# Designing an antibody Fv against a bacterial DUF523 domain-containing protein

The chemical problem at this site on a bacterial DUF523 domain-containing protein is how to grip a largely helical surface where tyrosines and aliphatic side chains lie among charged and polar ones. A binder has to cover the greasy parts without stranding polar groups away from water.

Target sequence: MRYALISSCLIGLNTKYDGTNNLRKEVVERLKNEYILIPICPEQLGGLPTPRNPCEIKDGRVIDITGRDFTDNFYKGAYEALKLASFFGAQIAFLKSKSPSCGCGKIYDGSFSGELVEGNGITAAVFMQNGIKVVCID

Starting Fv: VH: EVQLVESGAEVKKPGSSVKVSCKASGGLFIYANKTWVRQAPGQGLEWVGGFLPYLDTANYAQKFQGRVTITADESTSTAYMELTSLTSEDTAVYYCARDLVLKRSPLHPWGQGTLVTVSS VL: DIQLTQSPSSLSASVGDRVTITCQASQDVGRVLNWYQQKPGKAPNLLIYDASFLHTGVPSRFRGSGSGTDFTFTISSLQPEDIATYYCQQGLRGRFTFGQGTRLEIK

Folding the sequences together gives this model.
């Protein structure tokens, strides 16, 4: 079986910004049959705590709801996650959709209003840039 | 807004080396790939190489492998490209550019270019 | 390394014409393909990133499309200020390649 990375909240770890998870039990059981799953939370890898304020991307910066800038943390976490992919030889990642770190195709617009725009989270972008296939899970 | 300012034009003899600088304003210096692209007179764009400080990794185009070194100094926000064993075929404008991967590595912004002329 | 082949190498068109430039990659680059405009004596400027997204401030007459190996760049209604050379570029795995360029002239 090949290795794959997966957003840790999808397998039930309480790593979401509010201290909860995004468990997708049926999806995870199917993926466990095809892959050895390596859970990642790029925001925690970048040094952010759980819980933490929610973040959105605006104008290439990652800002929390109070206006604090965490762009450095998100880049750090993305590259640490890339090191894990390289270490295990993983060529695919299953990432939580819409996240400023893990989202792909659509992300929130930085207004904290629930509005979506086209774009990718920072970890998803780093993975795509480095030839890792990204599959986003709602 | 990030700006890139390159060092001034240079005239060099064959067999010598050149070291050009690229000073960046703005943040995220260690997460941006420090990239050089050159353009010989009347010719197209040619990637020379890049260096990503956070990962301490360099990639160089095959034709420059062994002759080029790209480095960065975070304390001055300055990247350097050194090219050795120059020939007249190295006469070109050398552009630095920022590669920040959020948008799948478009090169933006670019420096103004450094003209390197190699002649006897 | 990945080769990019642009077509055509040069073209002349009239103001108001639709202009189409293609870029073919020797390997699958996903959507990691960008388009630049370069005017004489100037550094290149980013027009389109990630195959299809307009960079801030770029006029809507510019459009990109494609994925994988086949990409298209279009100017819907050519303007006099669009005289330039256009380049595609891929940036996969930190190893960049440029197309050979397409020189665009006004008739």
């Amino acid at each position: 079986m090949r290795y794959a990375l997966i957003s840790s909240c999808l397998i039930g770890l309480n790593t979401k910004y509010d201290g909860t998870n995004n468990l997708r039990k049926e999806v995870v059981e199917r993926l466990k049959n095809e892959y050895i799953l390596i859970p990642i939370c790029p925001e925690q890898l970048g040094g952010l705590p759980t819980p933490r304020n929610p973040c959105e991307i605006k104008d290439g910066r990652v800002i929390d709801i109070t206006g604090r800038d965490f762009t450095d943390n998100f880049y750090k976490g993305a590259y640490e996650a890339l090191k894990l992919a390289s270490f295990f030889g993983a060529q695919i990642a299953f990432l939580k959709s819409k996240s400023p770190s893990c989202g792909c195709g659509k992300i929130y617009d930085g207004s904290f209003s629930g509005e979506l725009v086209e774009g990718n989270g920072i970890t998803a972008a780093v993975f795509m840039q480095n030839g890792i296939k990204v599959v986003c899970i709602d | 807004e990030v700006q890139l300012v390159e060092s001034g034009a240079e005239v060099k003899k064959p067999g010598s080396s050149v070291k050009v600088s690229c000073k960046a304003s703005g943040g995220l210096f260690i997460y941006a790939n420090k990239t050089w692209v050159r353009q010989a007179p009347g010719q197209g764009l040619e990637w020379v190489g890049g260096f990503l400080p956070y990962l301490d990794t360099a990639n160089y185009a095959q034709k420059f492998q062994g002759r080029v070194t790209i480095t960065a100094d975070e304390s001055t926000s300055t990247a350097y490209m050194e090219l050795t064993s120059l020939t007249s075929e190295d006469t070109a404008v050398y552009y630095c550019a920022r590669d920040l991967v959020l948008k799948r590595s478009p090169l933006h912004p670019w420096g103004q270019g450094t003209l390197v002329t190699v002649s006897s | 390394d990945i080769q990019l082949t642009q077509s055509p190498s040069s073209l002349s068109a009239s103001v108001g014409d639709r202009v189409t430039i293609t870029c073919q990659a020797s390997q699958d680059v996903g959507r990691v393909l960008n388009w630049y405009q370069q005017k004489p004596g100037k550094a290149p400027n980013l027009l389109i990133y990630d195959a299809s997204f307009l960079h801030t401030g770029v006029p809507s007459r510019f459009r990109g499309s494609g994925s994988g190996t086949d990409f298209t760049f279009t100017i819907s209604s050519l303007q006099p200020e669009d005289i330039a050379t256009y380049y595609c570029q891929q940036g996969l795995r930190g190893r960049f390649t440029f197309g050979q360029g397409t020189r665009l002239e006004i008739k």

Nothing here is measured at the bench: the structures are computed, and so is every outcome. Numbering runs sequentially along each chain, not by an antibody scheme. Each mutant is built on, and compared with, the best design so far, the incumbent.

## Mutant 1

If heavy-chain tyrosine 54 to arginine, heavy-chain arginine 104 to tyrosine and light-chain glycine 94 to proline are applied, predicted binding drops sharply. Heavy-chain Tyr54, in CDR-H2, lies against target Lys76 and Tyr79 and hydrogen-bonds to Glu80, while the other two positions only graze the target. Arginine might be unwelcome beside a lysine, but the mutant has no reliable pose and the blame cannot be divided.

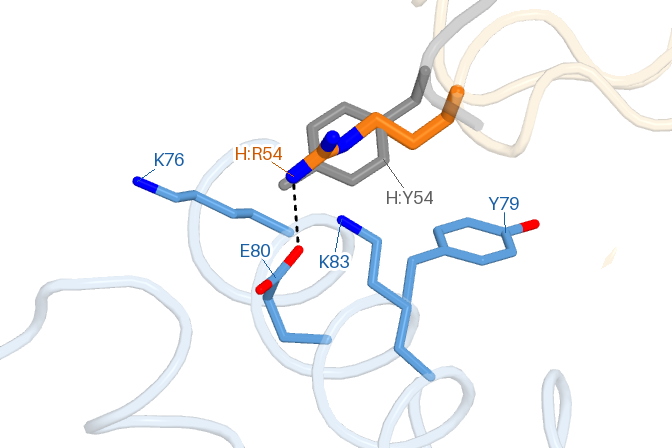
Heavy-chain tyrosine 54 (gray) to arginine (orange), with target Lys76, Tyr79, Glu80 and Lys83 in blue. Each close-up shows one of several predicted models, with close polar atoms joined by dashes; the discussion ignores those that don't recur across predictions.

## Mutant 2

Checked in silico, heavy-chain tyrosine 31 to valine looks like a major downgrade. This CDR-H1 ring spans target Asp72, Tyr75, Lys76 and Tyr79. Valine is probably too short to cover that stretch of helix, and the Fv no longer docks convincingly.

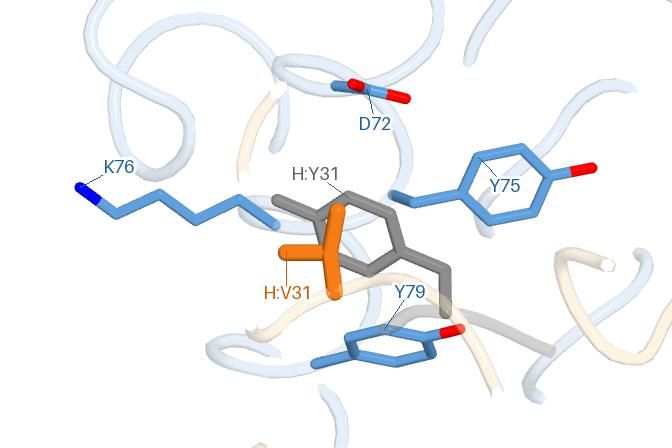
Heavy-chain tyrosine 31 to valine, with target Asp72, Tyr75, Lys76 and Tyr79.

## Mutant 3

In the light-chain leucine 92 to tyrosine mutant, predicted recognition about equals the incumbent's. The CDR-L3 leucine only brushes target Met128, Gln129 and Gly131, and tyrosine finds no lasting partner. Light-chain Arg93 loses its contact with target Asn130 at no evident cost. The starting design stays.

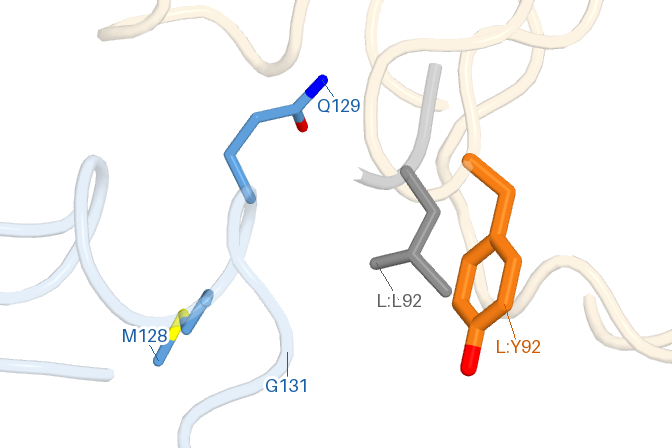
Light-chain leucine 92 to tyrosine, with target Met128, Gln129 and Gly131.

## Mutant 4

Heavy-chain leucine 102 to serine, with light-chain aspartate 50 to tyrosine and leucine 92 to valine, is expected to leave the complex about as strong. In CDR-H3, heavy-chain Leu102 rests on target Ile57, Gly60 and Ile122, whereas serine just skims Tyr75, Ile122 and Ala125. Neither new light-chain residue holds a contact. Among other shifts, heavy-chain Val101 trades target Gln129 for Ala125, so rearrangement may compensate. Nothing is kept.

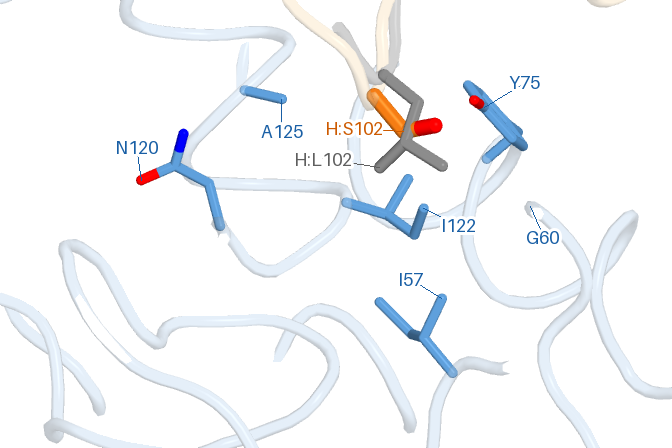
Heavy-chain leucine 102 to serine, with target Ile57, Gly60, Tyr75 and Ile122.

## Mutant 5

Apply heavy-chain tyrosine 31 to asparagine, with light-chain aspartate 50 and phenylalanine 96 both to asparagine, and computed binding falls steeply. No dependable pose remains. The original light-chain residues merely brush target Asn120 and Gln129, so losing the ring is the likelier cause, as mutant 2 suggests.

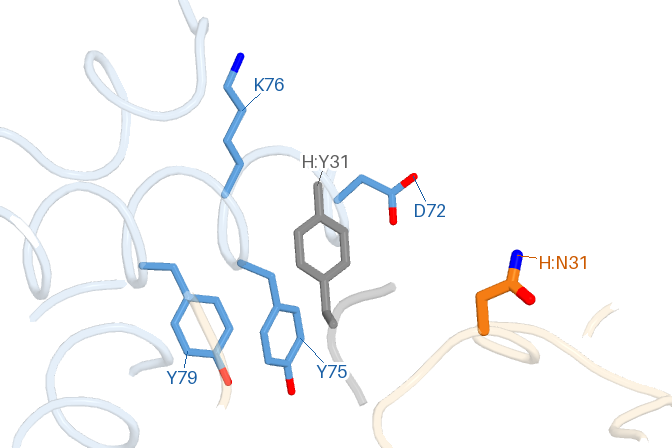
Heavy-chain tyrosine 31 to asparagine, overlaid on the earlier pose, with target Asp72, Tyr75, Lys76 and Tyr79.

## Mutant 6

Modelled alone, heavy-chain tyrosine 54 to isoleucine looks like a severe downgrade, and placement becomes uncertain. Isoleucine is hydrophobic, but offers neither a flat face for target Lys76 and Tyr79 nor a hydroxyl for Glu80. Greasiness alone seems insufficient.

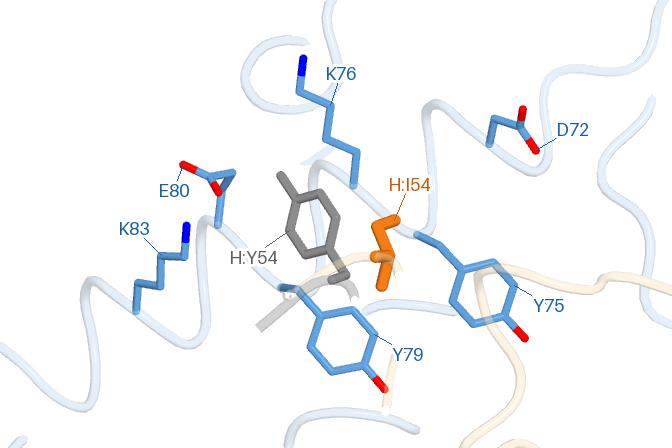
Heavy-chain tyrosine 54 to isoleucine, with target Lys76, Tyr79 and Glu80.

## Mutant 7

With light-chain valine 29 to isoleucine, leucine 33 to phenylalanine and phenylalanine 53 to arginine, predicted recognition improves over the incumbent. Light-chain Arg53, in CDR-L2, lies against target Glu118 as the phenylalanine does, but brings a complementary charge. The two CDR-L1 substitutions make no stable target contact, though they may reshape their loop, since light-chain Val32 now reaches target Gln129. No single substitution can be credited, and all three carry forward.

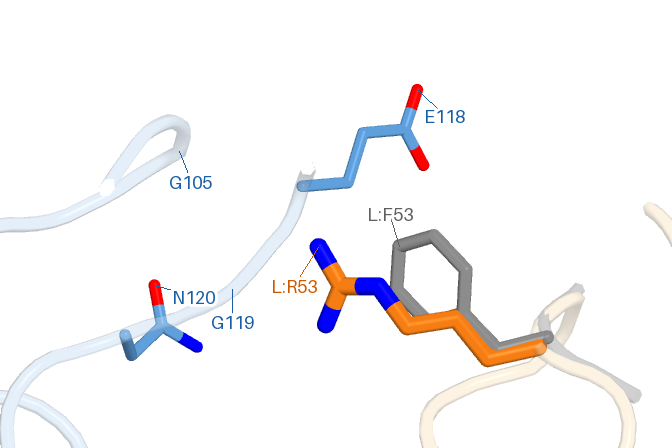
Light-chain phenylalanine 53 to arginine, with target Glu118, Gly119 and Asn120.

## Mutant 8

Heavy-chain tyrosine 54 to histidine, leucine 55 to tryptophan and valine 101 to proline are expected to weaken the complex greatly. Besides replacing the tyrosine, they disturb heavy-chain Leu55, on target Tyr79 and Lys83, and heavy-chain Val101, on target Ala125, Val126 and Gln129. Contacts with both helices are at stake, and without a trustworthy pose the cause stays open.

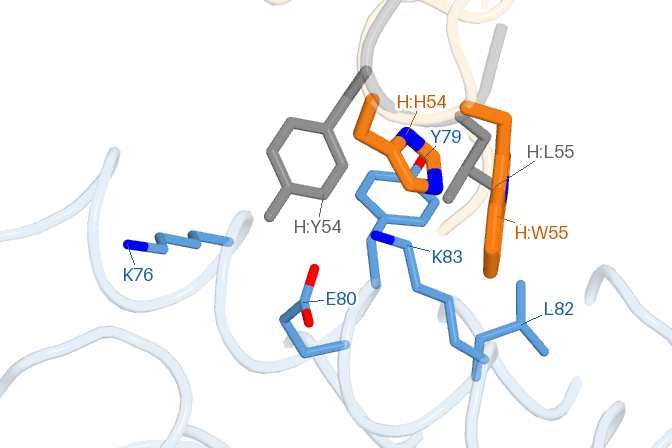
Heavy-chain tyrosine 54 to histidine and leucine 55 to tryptophan, overlaid on the earlier pose, with target Tyr79, Glu80 and Lys83.

## Mutant 9

If heavy-chain leucine 102 to valine joins light-chain arginine 93 to methionine and glycine 94 to glutamate, predicted binding goes down. Valine keeps target Ile122 and adds Ala125, but loses a backbone hydrogen bond to Tyr75. Methionine preserves the arginine's contacts. Glutamate settles against target Gln129 as light-chain Val32 loses it. Either loss could contribute.

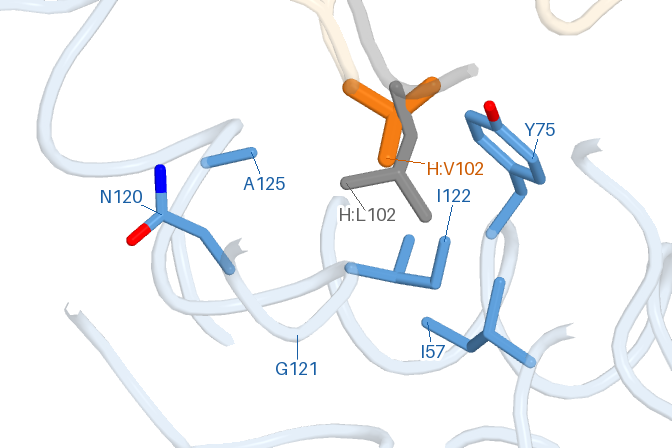
Heavy-chain leucine 102 to valine, with target Tyr75, Ile122 and Ala125.

## Mutant 10

In silico, heavy-chain leucine 55 to arginine, aspartate 99 to glutamate and leucine 102 to phenylalanine look like a large downgrade. With no credible pose, explanations are guesses: arginine brings positive charge near target Lys83, glutamate lengthens a side chain that hydrogen-bonds to target Gln129, and phenylalanine may crowd target Ile122.

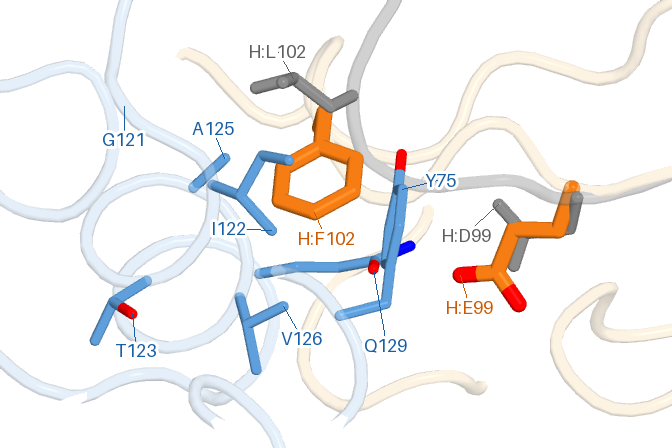
Heavy-chain leucine 102 to phenylalanine and aspartate 99 to glutamate, overlaid on the earlier pose, with target Tyr75, Ile122 and Gln129.

## Mutant 11

In the heavy-chain arginine 104 to glycine mutant, modelled recognition is better than the incumbent's. The contacts do not explain it: neither residue holds the target, and heavy-chain Leu28 and Leu100 lose contact with target Asp72 and Tyr75, respectively. Glycine may let CDR-H3 adopt a more comfortable shape. This becomes the incumbent.

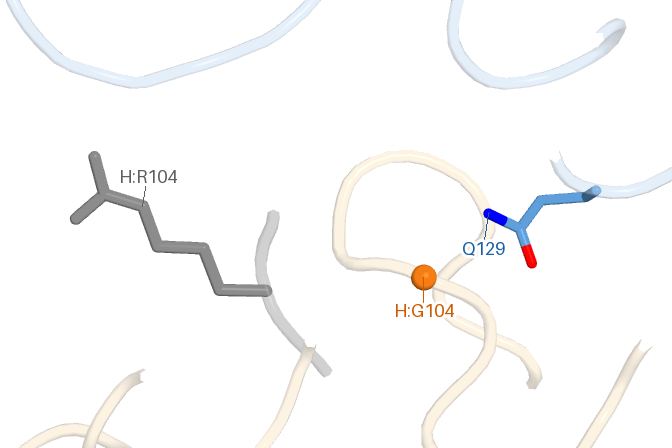
Heavy-chain arginine 104 to glycine, with the old binder overlaid on the new pose and target Gln129 drawn.

## Mutant 12

Heavy-chain leucine 28 to phenylalanine, tyrosine 31 to aspartate and leucine 102 to glutamate are expected to weaken the complex badly, leaving its geometry unresolved. Heavy-chain Leu28 normally touches target Thr71 and Tyr75. The acids are plausible liabilities, one replacing the ring beside target Asp72 and the other facing hydrophobic Ile122.

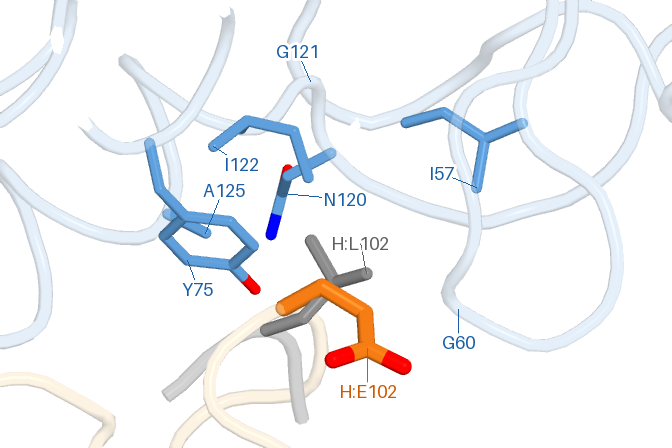
Heavy-chain leucine 102 to glutamate, with target Ile57, Tyr75 and Ile122.

## Mutant 13

Apply heavy-chain leucine 52 to asparagine and leucine 102 to proline, plus light-chain arginine 93 to asparagine, and predicted binding plunges. Heavy-chain Asn52 swaps packing against target Tyr79 for a hydrogen bond, proline touches target Tyr75 and Ile122, and light-chain Asn93 keeps the backbone bond to target Gln129 but loses Asn130. These contacts hardly explain so large a drop. Lost hydrophobic burial or loop strain might.

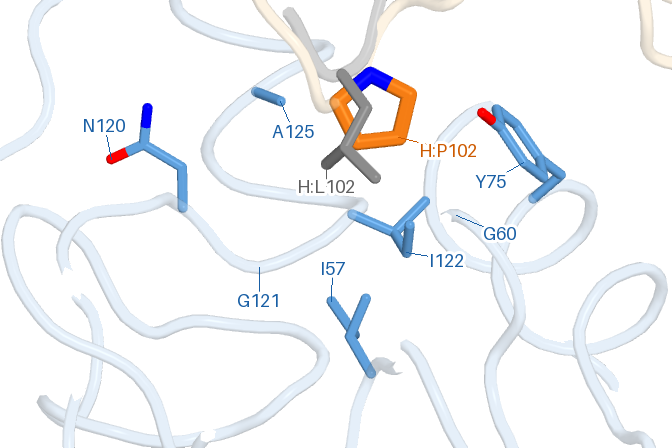
Heavy-chain leucine 102 to proline, with target Tyr75 and Ile122.

## Mutant 14

Checked computationally, heavy-chain tyrosine 54 to tryptophan looks like a major downgrade, with no well-defined complex. Aromaticity is apparently not enough. Together with the isoleucine result, this suggests that tyrosine's size and hydroxyl position suit target Lys76, Tyr79 and Glu80.

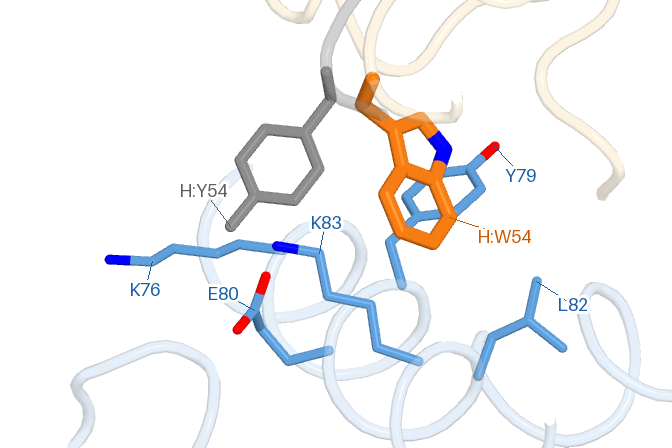
Heavy-chain tyrosine 54 to tryptophan, with target Lys76, Tyr79 and Glu80.

## Mutant 15

With heavy-chain leucine 52 to isoleucine and tyrosine 54 to proline, plus light-chain leucine 92 to isoleucine, predicted recognition is far poorer than the incumbent's. The Fv cannot be placed reliably. Both heavy-chain positions normally touch target Tyr79, and proline removes the ring and hydroxyl while constraining the backbone, making it the leading suspect.

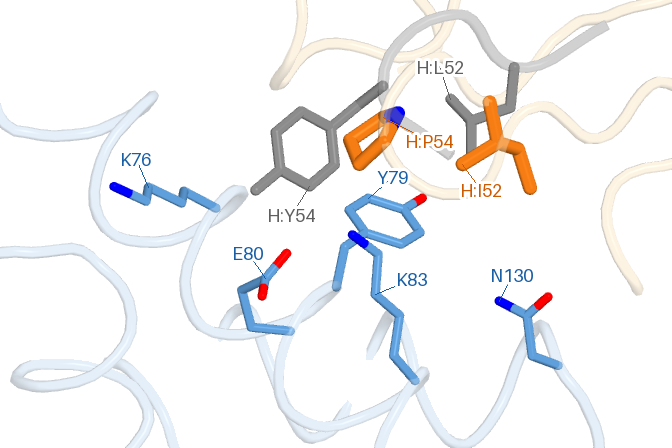
Heavy-chain tyrosine 54 to proline and leucine 52 to isoleucine, with target Lys76, Tyr79 and Glu80.

## Mutant 16

Heavy-chain asparagine 33 to isoleucine and leucine 107 to aspartate, with light-chain arginine 93 to glycine, are expected to strengthen the complex. Glycine gives up target Asn130 but keeps the backbone-to-backbone hydrogen bond with Gln129, which needs no side chain. Neither heavy-chain position engages the target steadily, so the benefit is probably indirect.

Heavy-chain Leu28 and Leu100 regain target Asp72 and Tyr75, and the heavy-chain Val101 backbone now bonds to target Tyr75. Hydrogen bonds from the heavy-chain Tyr31 backbone to target Tyr79 and from heavy-chain Ser105 to target Gln129 disappear. All three substitutions carry forward, their separate contributions unknown.

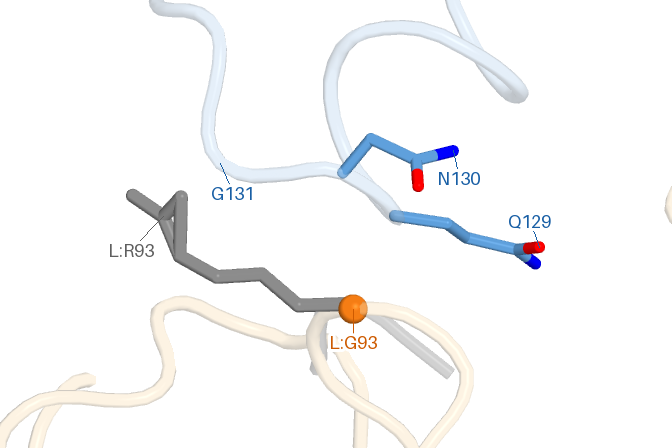
Light-chain arginine 93 to glycine, with target Gln129, Asn130 and Gly131.

## Mutant 17

If light-chain arginine 53 to lysine is applied, predicted binding stays about flat. Both cations hydrogen-bond to the backbone of target Glu118, and lysine also rests against that residue. They appear interchangeable, and the incumbent keeps arginine.

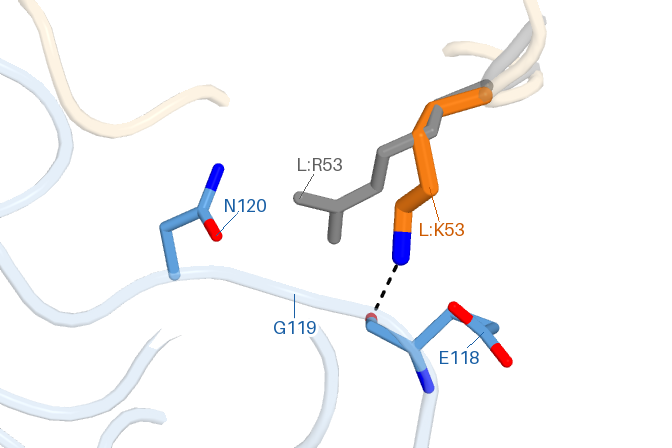
Light-chain arginine 53 to lysine, with target Glu118, Gly119 and Asn120.

## What this target wants

The best design is mutant 16, which includes the substitutions from mutants 7 and 11. It is predicted to bind far better than the starting Fv, through a confidently modelled interface.

Final Fv: VH: EVQLVESGAEVKKPGSSVKVSCKASGGLFIYAIKTWVRQAPGQGLEWVGGFLPYLDTANYAQKFQGRVTITADESTSTAYMELTSLTSEDTAVYYCARDLVLKGSPDHPWGQGTLVTVSS VL: DIQLTQSPSSLSASVGDRVTITCQASQDIGRVFNWYQQKPGKAPNLLIYDASRLHTGVPSRFRGSGSGTDFTFTISSLQPEDIATYYCQQGLGGRFTFGQGTRLEIK

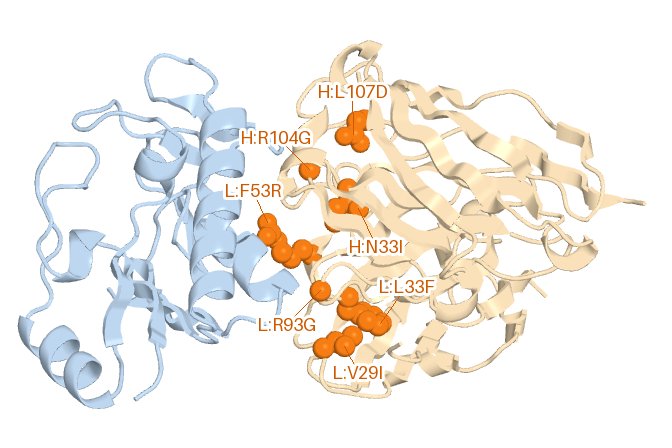
The final complex, with the target pale blue, the binder pale orange and side chains that differ from the start as orange spheres.

The predictions favor tyrosines at heavy-chain positions 31 and 54, lying along the target helix from Asp72 to Glu80. Heavy-chain Leu28, Leu52, Leu55 and Leu100 add hydrophobic cover on that helix. Heavy-chain Val101 and Leu102 bond to target Tyr75 through their backbones and cover the patch around target Ile122, Ala125 and Val126, although serine at heavy-chain 102 is tolerated in one combination.

On the light chain, the favored arrangement has arginine or lysine at 53 beside target Glu118, with light-chain Val32 and the backbone of position 93 meeting target Gln129. Each improvement includes substitutions outside the direct contacts, but only glycine at heavy-chain 104 is predicted to help on its own.

Avoid replacing either key tyrosine, since every mutant that does so fares far worse in the predictions. On weaker evidence from combined substitutions, also be wary of proline or new charges at the heavy chain's hydrophobic contacts.